An antibody Fv against a DUF1844 domain-containing protein

An asparagine on one of the target's helices lay where two heavy-chain loops met, and in the starting design it formed hydrogen bonds with both. The target was a DUF1844 domain-containing protein, and the site was mostly helical, with methionines and other nonpolar side chains set among polar ones. The binder was an antibody Fv.

Target sequence: MSDDFLGDELDGSGHADGDSTALSEAQAALDDARRRIAEAPAQVVVVNHVMGLYELAAIHLSSTPPKLTEASLAIDAMAAIVERLGERLGEHTETMRDALGNIQMVFVALQSKQG

Starting design: VH: EVQLVESGGGLVQPGGSLRLSCAASGFLFQLHKMNWVRQAPGKGLEWVGEIKTLHSGFTTHYAESVKGRFTISRDDSKNSLYLQMNSLKTEDTAVYYCARSRIVLKSGGGWAQTVDPWGQGTTVTVSS VL: DIVMTQTPLSLSVTPGQPASISCKSSQSLYDSLFGTLLNWVLQKPGQSPQRLIYEASNRASGVPDRFSGSGSGTDFTLKISRVEAEDVGVYYCMQLYSLITFGQGTKLEIK

Predicted structure:
């Protein structure tokens, strides 16, 4: 998946300057992203998407109050990919499993506080 | 707002003990690895150690200079990080900071790691 | 441990002139998921450290565009294109590849 997602930090935000300049810079960024995807091994691209699901879950868990239903969809999607692919995630297998386990345990902890 | 606040610093004699605290707010504390970093007077920054998340079993790692004397712990229910310092030496005199490790999405795509925020620090003085 | 070597340790710069700080690691800091695990941190006088640059070249939010980072592998550079009075402080490179270690710091002064 390309860089169509918004934002550049979890707890900060970027803001584009100038309308016509921002559009030209946005198109160049999209072209660069497509080129990187075409040149990268599929394993690397898949791992980046799995991290996107992790981020989606973290965002919903960080809401006040936590959006558990939204987070659970992201976590389940992440789990399905990580568990199905296993060692096919290559050198990132341990990192993905650790991220999944971490976000799952945070979800359970927040769920147990929901009364 | 995301905030870290250290406390518990003070004056202690060599061989003594102190316990530092770091109170976190404005973010999901249990999701993050946490760090202690110190700075001796007139010196640079020195990493003291880290504590990982519950999923990782709260595993800790320490700089060689403090191994066996310092213990990092956390209480996720209180959004709090701790540093127990035993067998203090004069070279442990420093300002102690806590800092959050995190993963960030880059605006051009891809992921990076960073350390932010940092607390304001708490001063430990080890002197006869 | 990964050793981070910073040069120079002290830098005195006339306002409006450029500054350049070098940081060298004892091994590559590249990770295929997270990129180059090199951060730059600024500590202004009397303040706690603050994030300046992440992944060698990405400015943190609020950092002026006169700051730029570059490098890969083991050799990294922080540049300030036009030094201003507010830029005084100590600059540290910091690796996140294996635990955390800092360079010795570079003290930037205005003269």
């Amino acid at each position: 998946m390309s860089d169509d997602f918004l934002g550049d930090e979890l707890d900060g935000s970027g803001h584009a300057d100038g309308d016509s300049t921002a559009l030209s810079e946005a198109q160049a960024a999209l072209d660069d992203a497509r080129r990187r995807i075409a040149e990268a091994p599929a394993q690397v691209v898949v791992v980046n998407h799995v991290m996107g699901l992790y981020e989606l879950a973290a965002i919903h868990l960080s809401s006040t109050p936590p959006k558990l239903t939204e987070a659970s969809l992201a976590i389940d999607a992440m789990a399905a990919i990580v568990e199905r692919l296993g060692e096919r995630l290559g050198e990132h297998t341990e990192t993905m499993r650790d991220a999944l386990g971490n976000i799952q345990m945070v979800f359970v902890a927040l769920q147990s506080k929901q009364g | 707002e995301v905030q870290l606040v250290e406390s518990g610093g003070g004056l202690v004699q060599p061989g003594g003990s102190l316990r530092l605290s770091c109170a976190a707010s404005g973010f999901l504390f249990q999701l993050h690895k946490m760090n202690w970093v110190r700075q001796a007077p007139g010196k640079g920054l020195e990493w003291v150690g880290e504590i990982k998340t519950l999923h990782s079993g709260f595993t800790t790692h320490y700089a060689e200079s403090v191994k066996g004397r310092f213990t990092i712990s956390r209480d996720d229910s209180k959004n709090s990080l701790y540093l127990q310092m035993n067998s203090l030496k004069t070279e442990d005199t420093a300002v102690y900071y806590c800092a959050r490790s995190r993963i960030v999405l880059k605006s051009g795509g891809g992921w990076a790691q960073t350390v932010d925020p940092w607390g304001q620090g708490t001063t430990v003085t080890v002197s006869s | 441990d990964i050793v981070m070597t910073q040069t120079p340790l002290s830098l005195s710069v006339t306002p409006g002139q450029p500054a350049s700080i070098s940081c060298k690691s004892s091994q590559s800091l590249y990770d295929s998921l997270f990129g180059t695990l090199l951060n730059w941190v600024l500590q202004k006088p009397g303040q706690s450290p603050q994030r300046l640059i992440y992944e060698a070249s990405n400015r943190a939010s609020g950092v002026p565009d006169r700051f730029s980072g570059s490098g890969s592998g083991t050799d990294f550079t922080l540049k300030i294109s036009r030094v201003e009075a507010e830029d005084v402080g100590v600059y540290y490179c910091m690796q996140l590849y294996s635990l955390i270690t800092f360079g010795q710091g570079t003290k930037l002064e205005i003269k």

Both the structures and the changes in binding came from computation, and none was measured. Residues are numbered sequentially along each chain, not by an antibody scheme. Each step made a mutation in the parent, the best design up to that point, and was compared with it.

The first step was light-chain L33A, in CDR-L1, where the leucine rested against the target's Val47 and Met51. Predicted binding was greatly reduced, and the parent stayed. The variant could not be placed on the target with confidence, so there were no new contacts to read. Alanine was probably too short to cover this nonpolar patch.

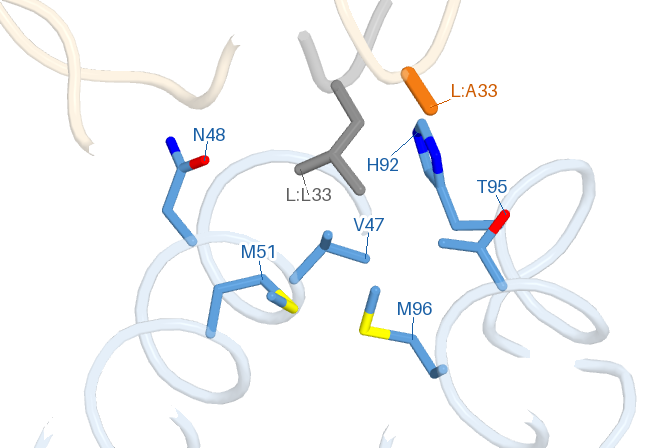
Light-chain L33A near target Val47 and Met51, with the old side chain in gray, the new one in orange and target residues in blue. In every panel, a dashed line is a polar contact in that particular model; the text counts only contacts that most of the models share.

Next door came light-chain F34W. The phenylalanine only grazed the target's Thr95. Predicted binding improved, and the tryptophan was carried forward. It brushed target Met51 as well as Thr95, and the binder shifted: heavy-chain Ile103 moved from target Met51 to Tyr54, while light-chain Leu33 lost its contact with Met51. The larger ring may have helped by reseating the binder, since its own contacts were faint.

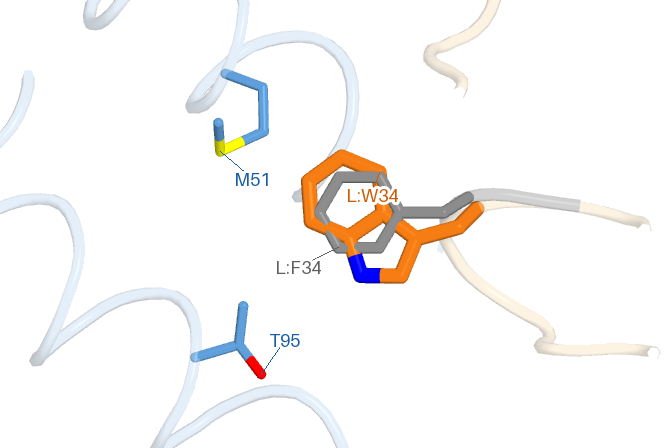
Light-chain F34W with target Met51 and Thr95.

Heavy-chain W111Y exchanged one aromatic ring for another in CDR-H3. The tryptophan lay against the target's Asn48, Met51, Gly52 and Glu55 and hydrogen-bonded to the backbone of Asn48. The result was a large reduction in predicted binding, so tryptophan remained. In a shifted pose, the tyrosine met target Val47, Met51, Thr95 and Met96 and hydrogen-bonded to His92. Some contacts formed elsewhere, but heavy-chain contacts with target Tyr54, Met105 and Leu110 were lost. A glycine leaves room on a helix surface, and tryptophan probably filled the space over Gly52 in a way tyrosine could not.

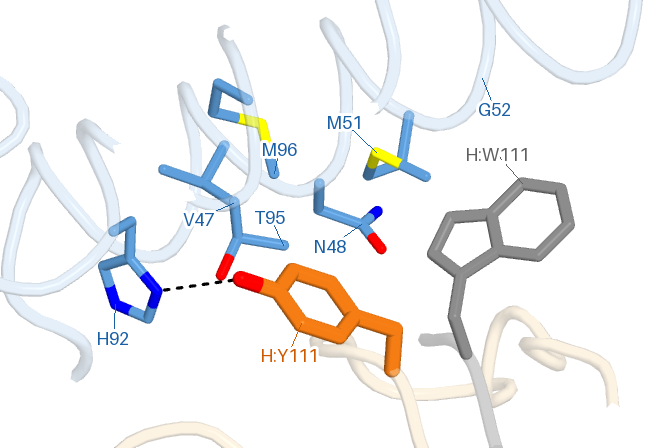
Heavy-chain W111Y with target residues including Asn48, Met51, Gly52 and His92.

In CDR-H1, heavy-chain L28I altered a leucine that touched the target's Leu61, Val106 and Leu110. Predicted binding was reduced, and the mutation was dropped. The isoleucine reached target Leu61 and Ser62 but neither Val106 nor Leu110, and heavy-chain Gln30 also lost touch with Val106. Isoleucine is the same size as leucine but branches closer to the backbone, which may have kept it from spanning the two helices.

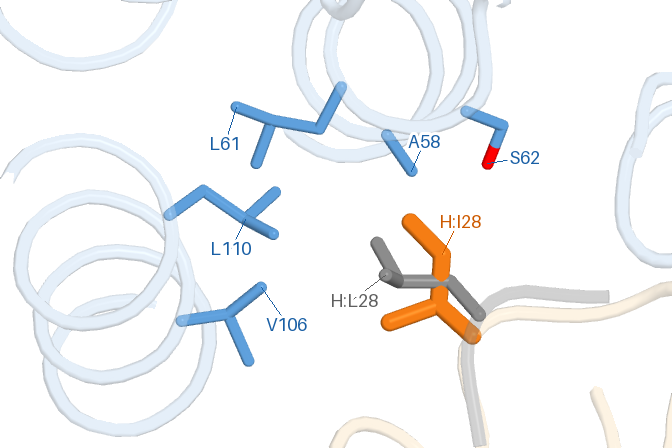
Heavy-chain L28I with target Leu61, Ser62, Val106 and Leu110.

Heavy-chain S101Q lengthened a CDR-H3 residue that had no lasting contact with the target. This improved predicted binding, and the variant became the parent. The pose shifted, although the glutamine made no lasting contact either. An effect on the shape of the loop was possible, but the contacts did not explain the gain.

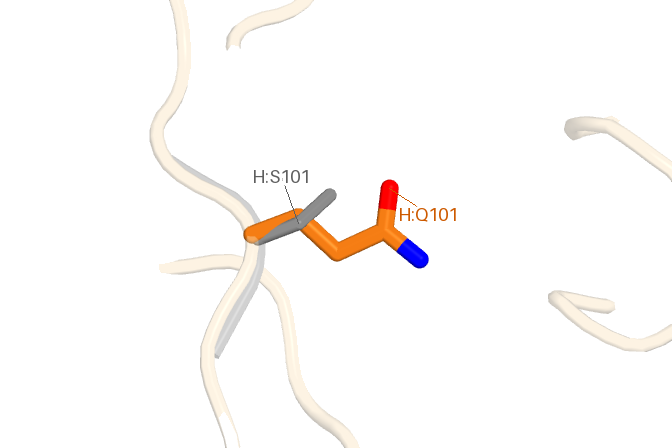
Heavy-chain S101Q, with no target residue near enough to be drawn.

Heavy-chain T53N, in CDR-H2, replaced a threonine that leaned on and hydrogen-bonded to the target's Asn102, the asparagine between the two loops. Predicted binding was sharply reduced, and threonine was retained. The new side chain still touched Asn102, but without the hydrogen bond. Farther off, heavy-chain Leu28 lost target Leu110, and light-chain Leu33 traded target Val47 for Thr95. The longer, differently shaped side chain may have fitted poorly enough to disturb the wider interface.

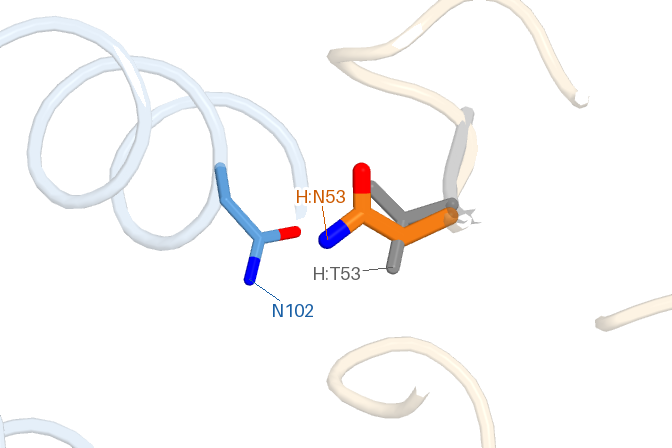
Heavy-chain T53N beside target Asn102, with the old binder laid onto the new pose.

The next step was heavy-chain L31D, in CDR-H1. The leucine sat against the target's Ile103, and its backbone hydrogen-bonded to Asn102. Predicted binding fell far below that of the parent, which was kept. No reliable pose emerged for the variant. A likely cause was the cost of stripping water from a charged carboxylate to set it against a nonpolar surface.

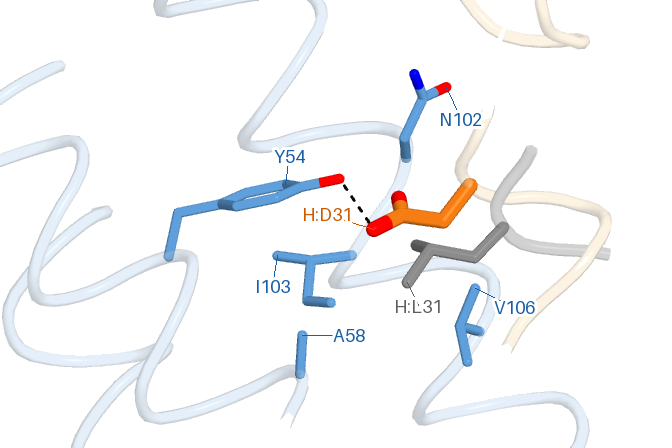
Heavy-chain L31D with target Ala58, Asn102, Ile103 and Val106.

Heavy-chain L54Q put a polar side chain in place of a CDR-H2 leucine that lay on the target's Met105. Predicted binding was improved, and the glutamine joined the parent. It also lay on Met105, so the contacts offered no clear reason. If the position was partly exposed, glutamine could have touched the methionine with its methylene groups while keeping its amide in water.

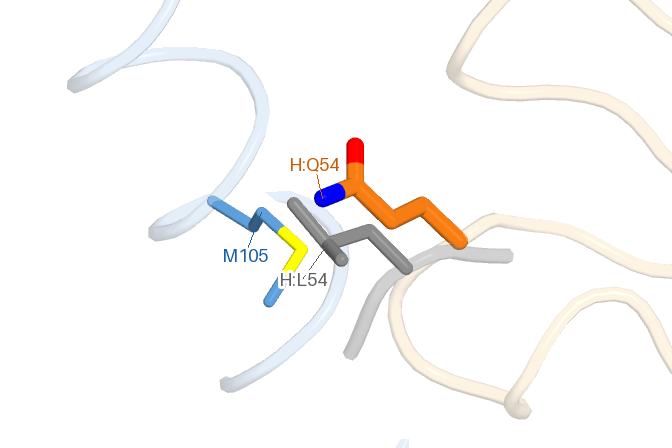
Heavy-chain L54Q beside target Met105.

Back in CDR-L1, light-chain S32I changed a serine that hydrogen-bonded to the target's Glu91 and His92. A large reduction in predicted binding followed, and serine stayed. The isoleucine touched target Val44 and His92, but the hydrogen bonds were gone. The added nonpolar contact apparently could not make up for a small hydroxyl suited to these polar partners.

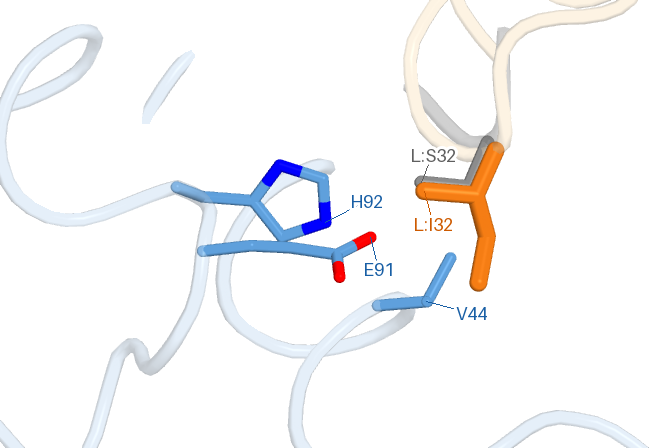
Light-chain S32I with target Val44, Glu91 and His92.

Heavy-chain T53V returned to the threonine that touched and hydrogen-bonded to target Asn102. Predicted binding was essentially unchanged, and the parent kept its threonine. Valine held the contact with Asn102 without the hydrogen bond, and light-chain Leu33 gained a contact with target His92. Valine has nearly the shape of threonine, with a methyl in place of the hydroxyl. Since both valine and asparagine lost the bond and only asparagine was costly, a compact, branched shape probably mattered more than the bond.

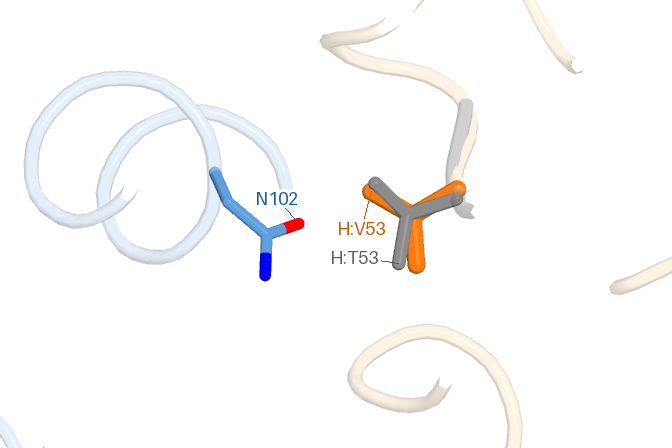
Heavy-chain T53V beside target Asn102.

With heavy-chain Q54I, the glutamine resting on target Met105 became an isoleucine. This reduced predicted binding and was not taken forward. The isoleucine still touched Met105, and light-chain Leu33 picked up target His92, so no lost contact accounted for the result. Glutamine had now outranked both leucine and isoleucine, which suggested a preference for a polar tip or a flexible stem.

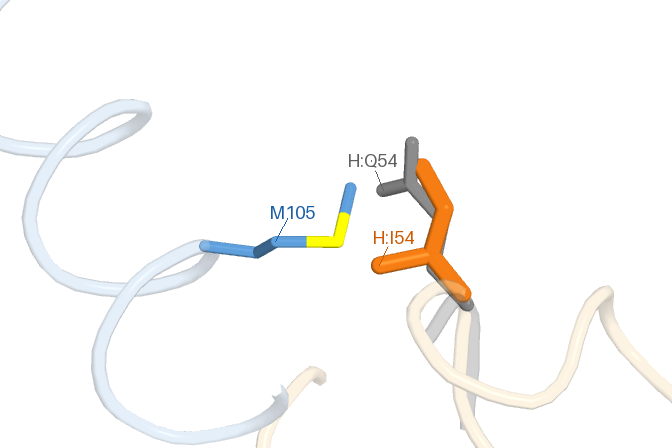
Heavy-chain Q54I beside target Met105.

Heavy-chain S107G removed the side chain of a CDR-H3 serine that had no steady hold on the target. Predicted binding stayed about the same, and the parent stood. The glycine made no steady contact either, so the hydroxyl seemed to have contributed little.

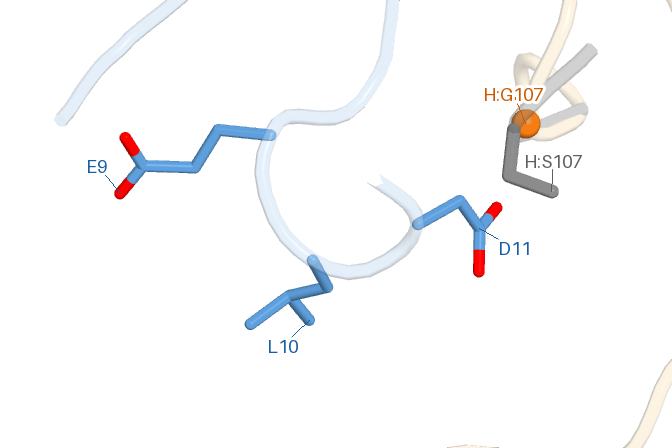
Heavy-chain S107G with target Glu9, Leu10 and Asp11.

In the same loop, heavy-chain V104T introduced a hydroxyl where the valine made no consistent target contact. There was no appreciable change in predicted binding, and valine was retained. The threonine likewise found no consistent partner, and its similar shape presumably left the loop much as it was.

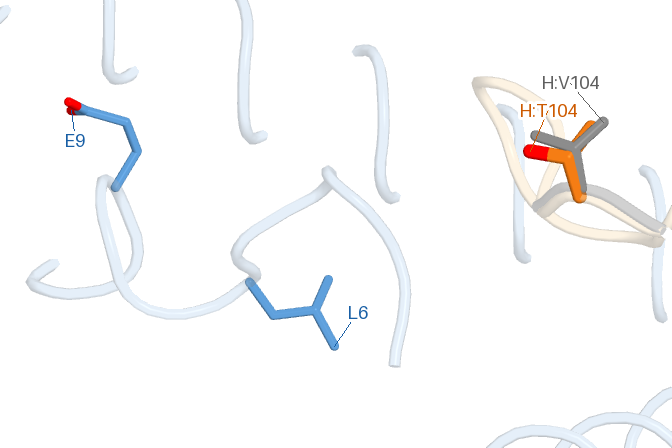
Heavy-chain V104T with target Leu6 and Glu9.

Heavy-chain H55G took away a CDR-H2 ring that lay across the target's Asp98, Gly101, Asn102 and Met105. Predicted binding came out roughly unchanged, and the histidine stayed. Glycine only skimmed Gly101, Asn102 and Met105. Elsewhere, light-chain Leu33 met target Asn48, and light-chain Asp31 gained a hydrogen bond to target His92 while approaching the like-charged Glu91. Either the changes offset one another, or the histidine contributed less than its broad contact suggested.

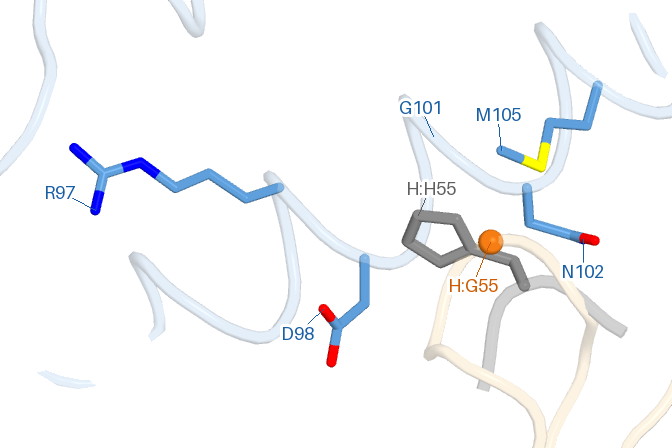
Heavy-chain H55G with target Asp98, Gly101, Asn102 and Met105.

The best design overall carried light-chain F34W and heavy-chain L54Q/S101Q. Its predicted binding was greatly improved over the start, and its interface was modelled with confidence.

Final design: VH: EVQLVESGGGLVQPGGSLRLSCAASGFLFQLHKMNWVRQAPGKGLEWVGEIKTQHSGFTTHYAESVKGRFTISRDDSKNSLYLQMNSLKTEDTAVYYCARQRIVLKSGGGWAQTVDPWGQGTTVTVSS VL: DIVMTQTPLSLSVTPGQPASISCKSSQSLYDSLWGTLLNWVLQKPGQSPQRLIYEASNRASGVPDRFSGSGSGTDFTLKISRVEAEDVGVYYCMQLYSLITFGQGTKLEIK

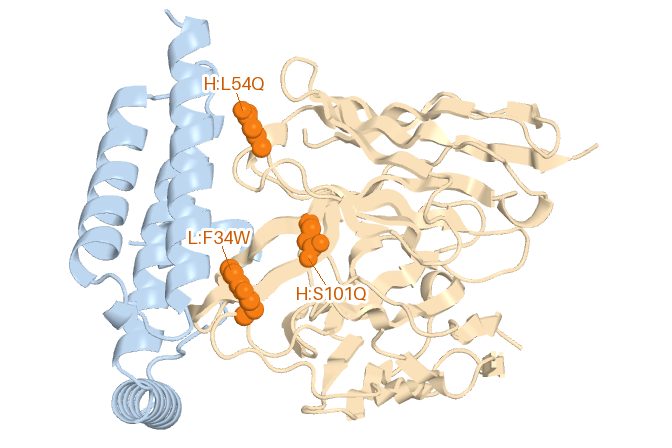
The whole final complex, with the target in pale blue, the binder in pale orange and the side chains that differ from the start as orange spheres.

Taken together, the predictions favored well-fitted hydrophobic side chains on the target's helices. Heavy-chain Trp111 covered target Met51 and Gly52 and bonded to the backbone of Asn48. Heavy-chain Leu28 reached from target Leu61 to Leu110, heavy-chain Leu31 sat on target Ala58, Ile103 and Val106, and light-chain Leu33 covered target Val47. Tryptophan was preferred to phenylalanine at light-chain 34, beside target Met51.

Around these contacts, the predictions favored a small hydrogen-bonding residue at light-chain 32, facing target Glu91 and His92, and a compact threonine or valine at heavy-chain 53, against target Asn102. Glutamine did best at heavy-chain 54 and, for unclear reasons, beat serine at heavy-chain 101, while heavy-chain 55, 104 and 107 each tolerated the one mutation tried. The changes to avoid, by these predictions, were shrinking or reshaping the hydrophobic anchors, placing a negative charge against target Ile103, putting asparagine at heavy-chain 53, and trading light-chain Ser32 for nonpolar bulk.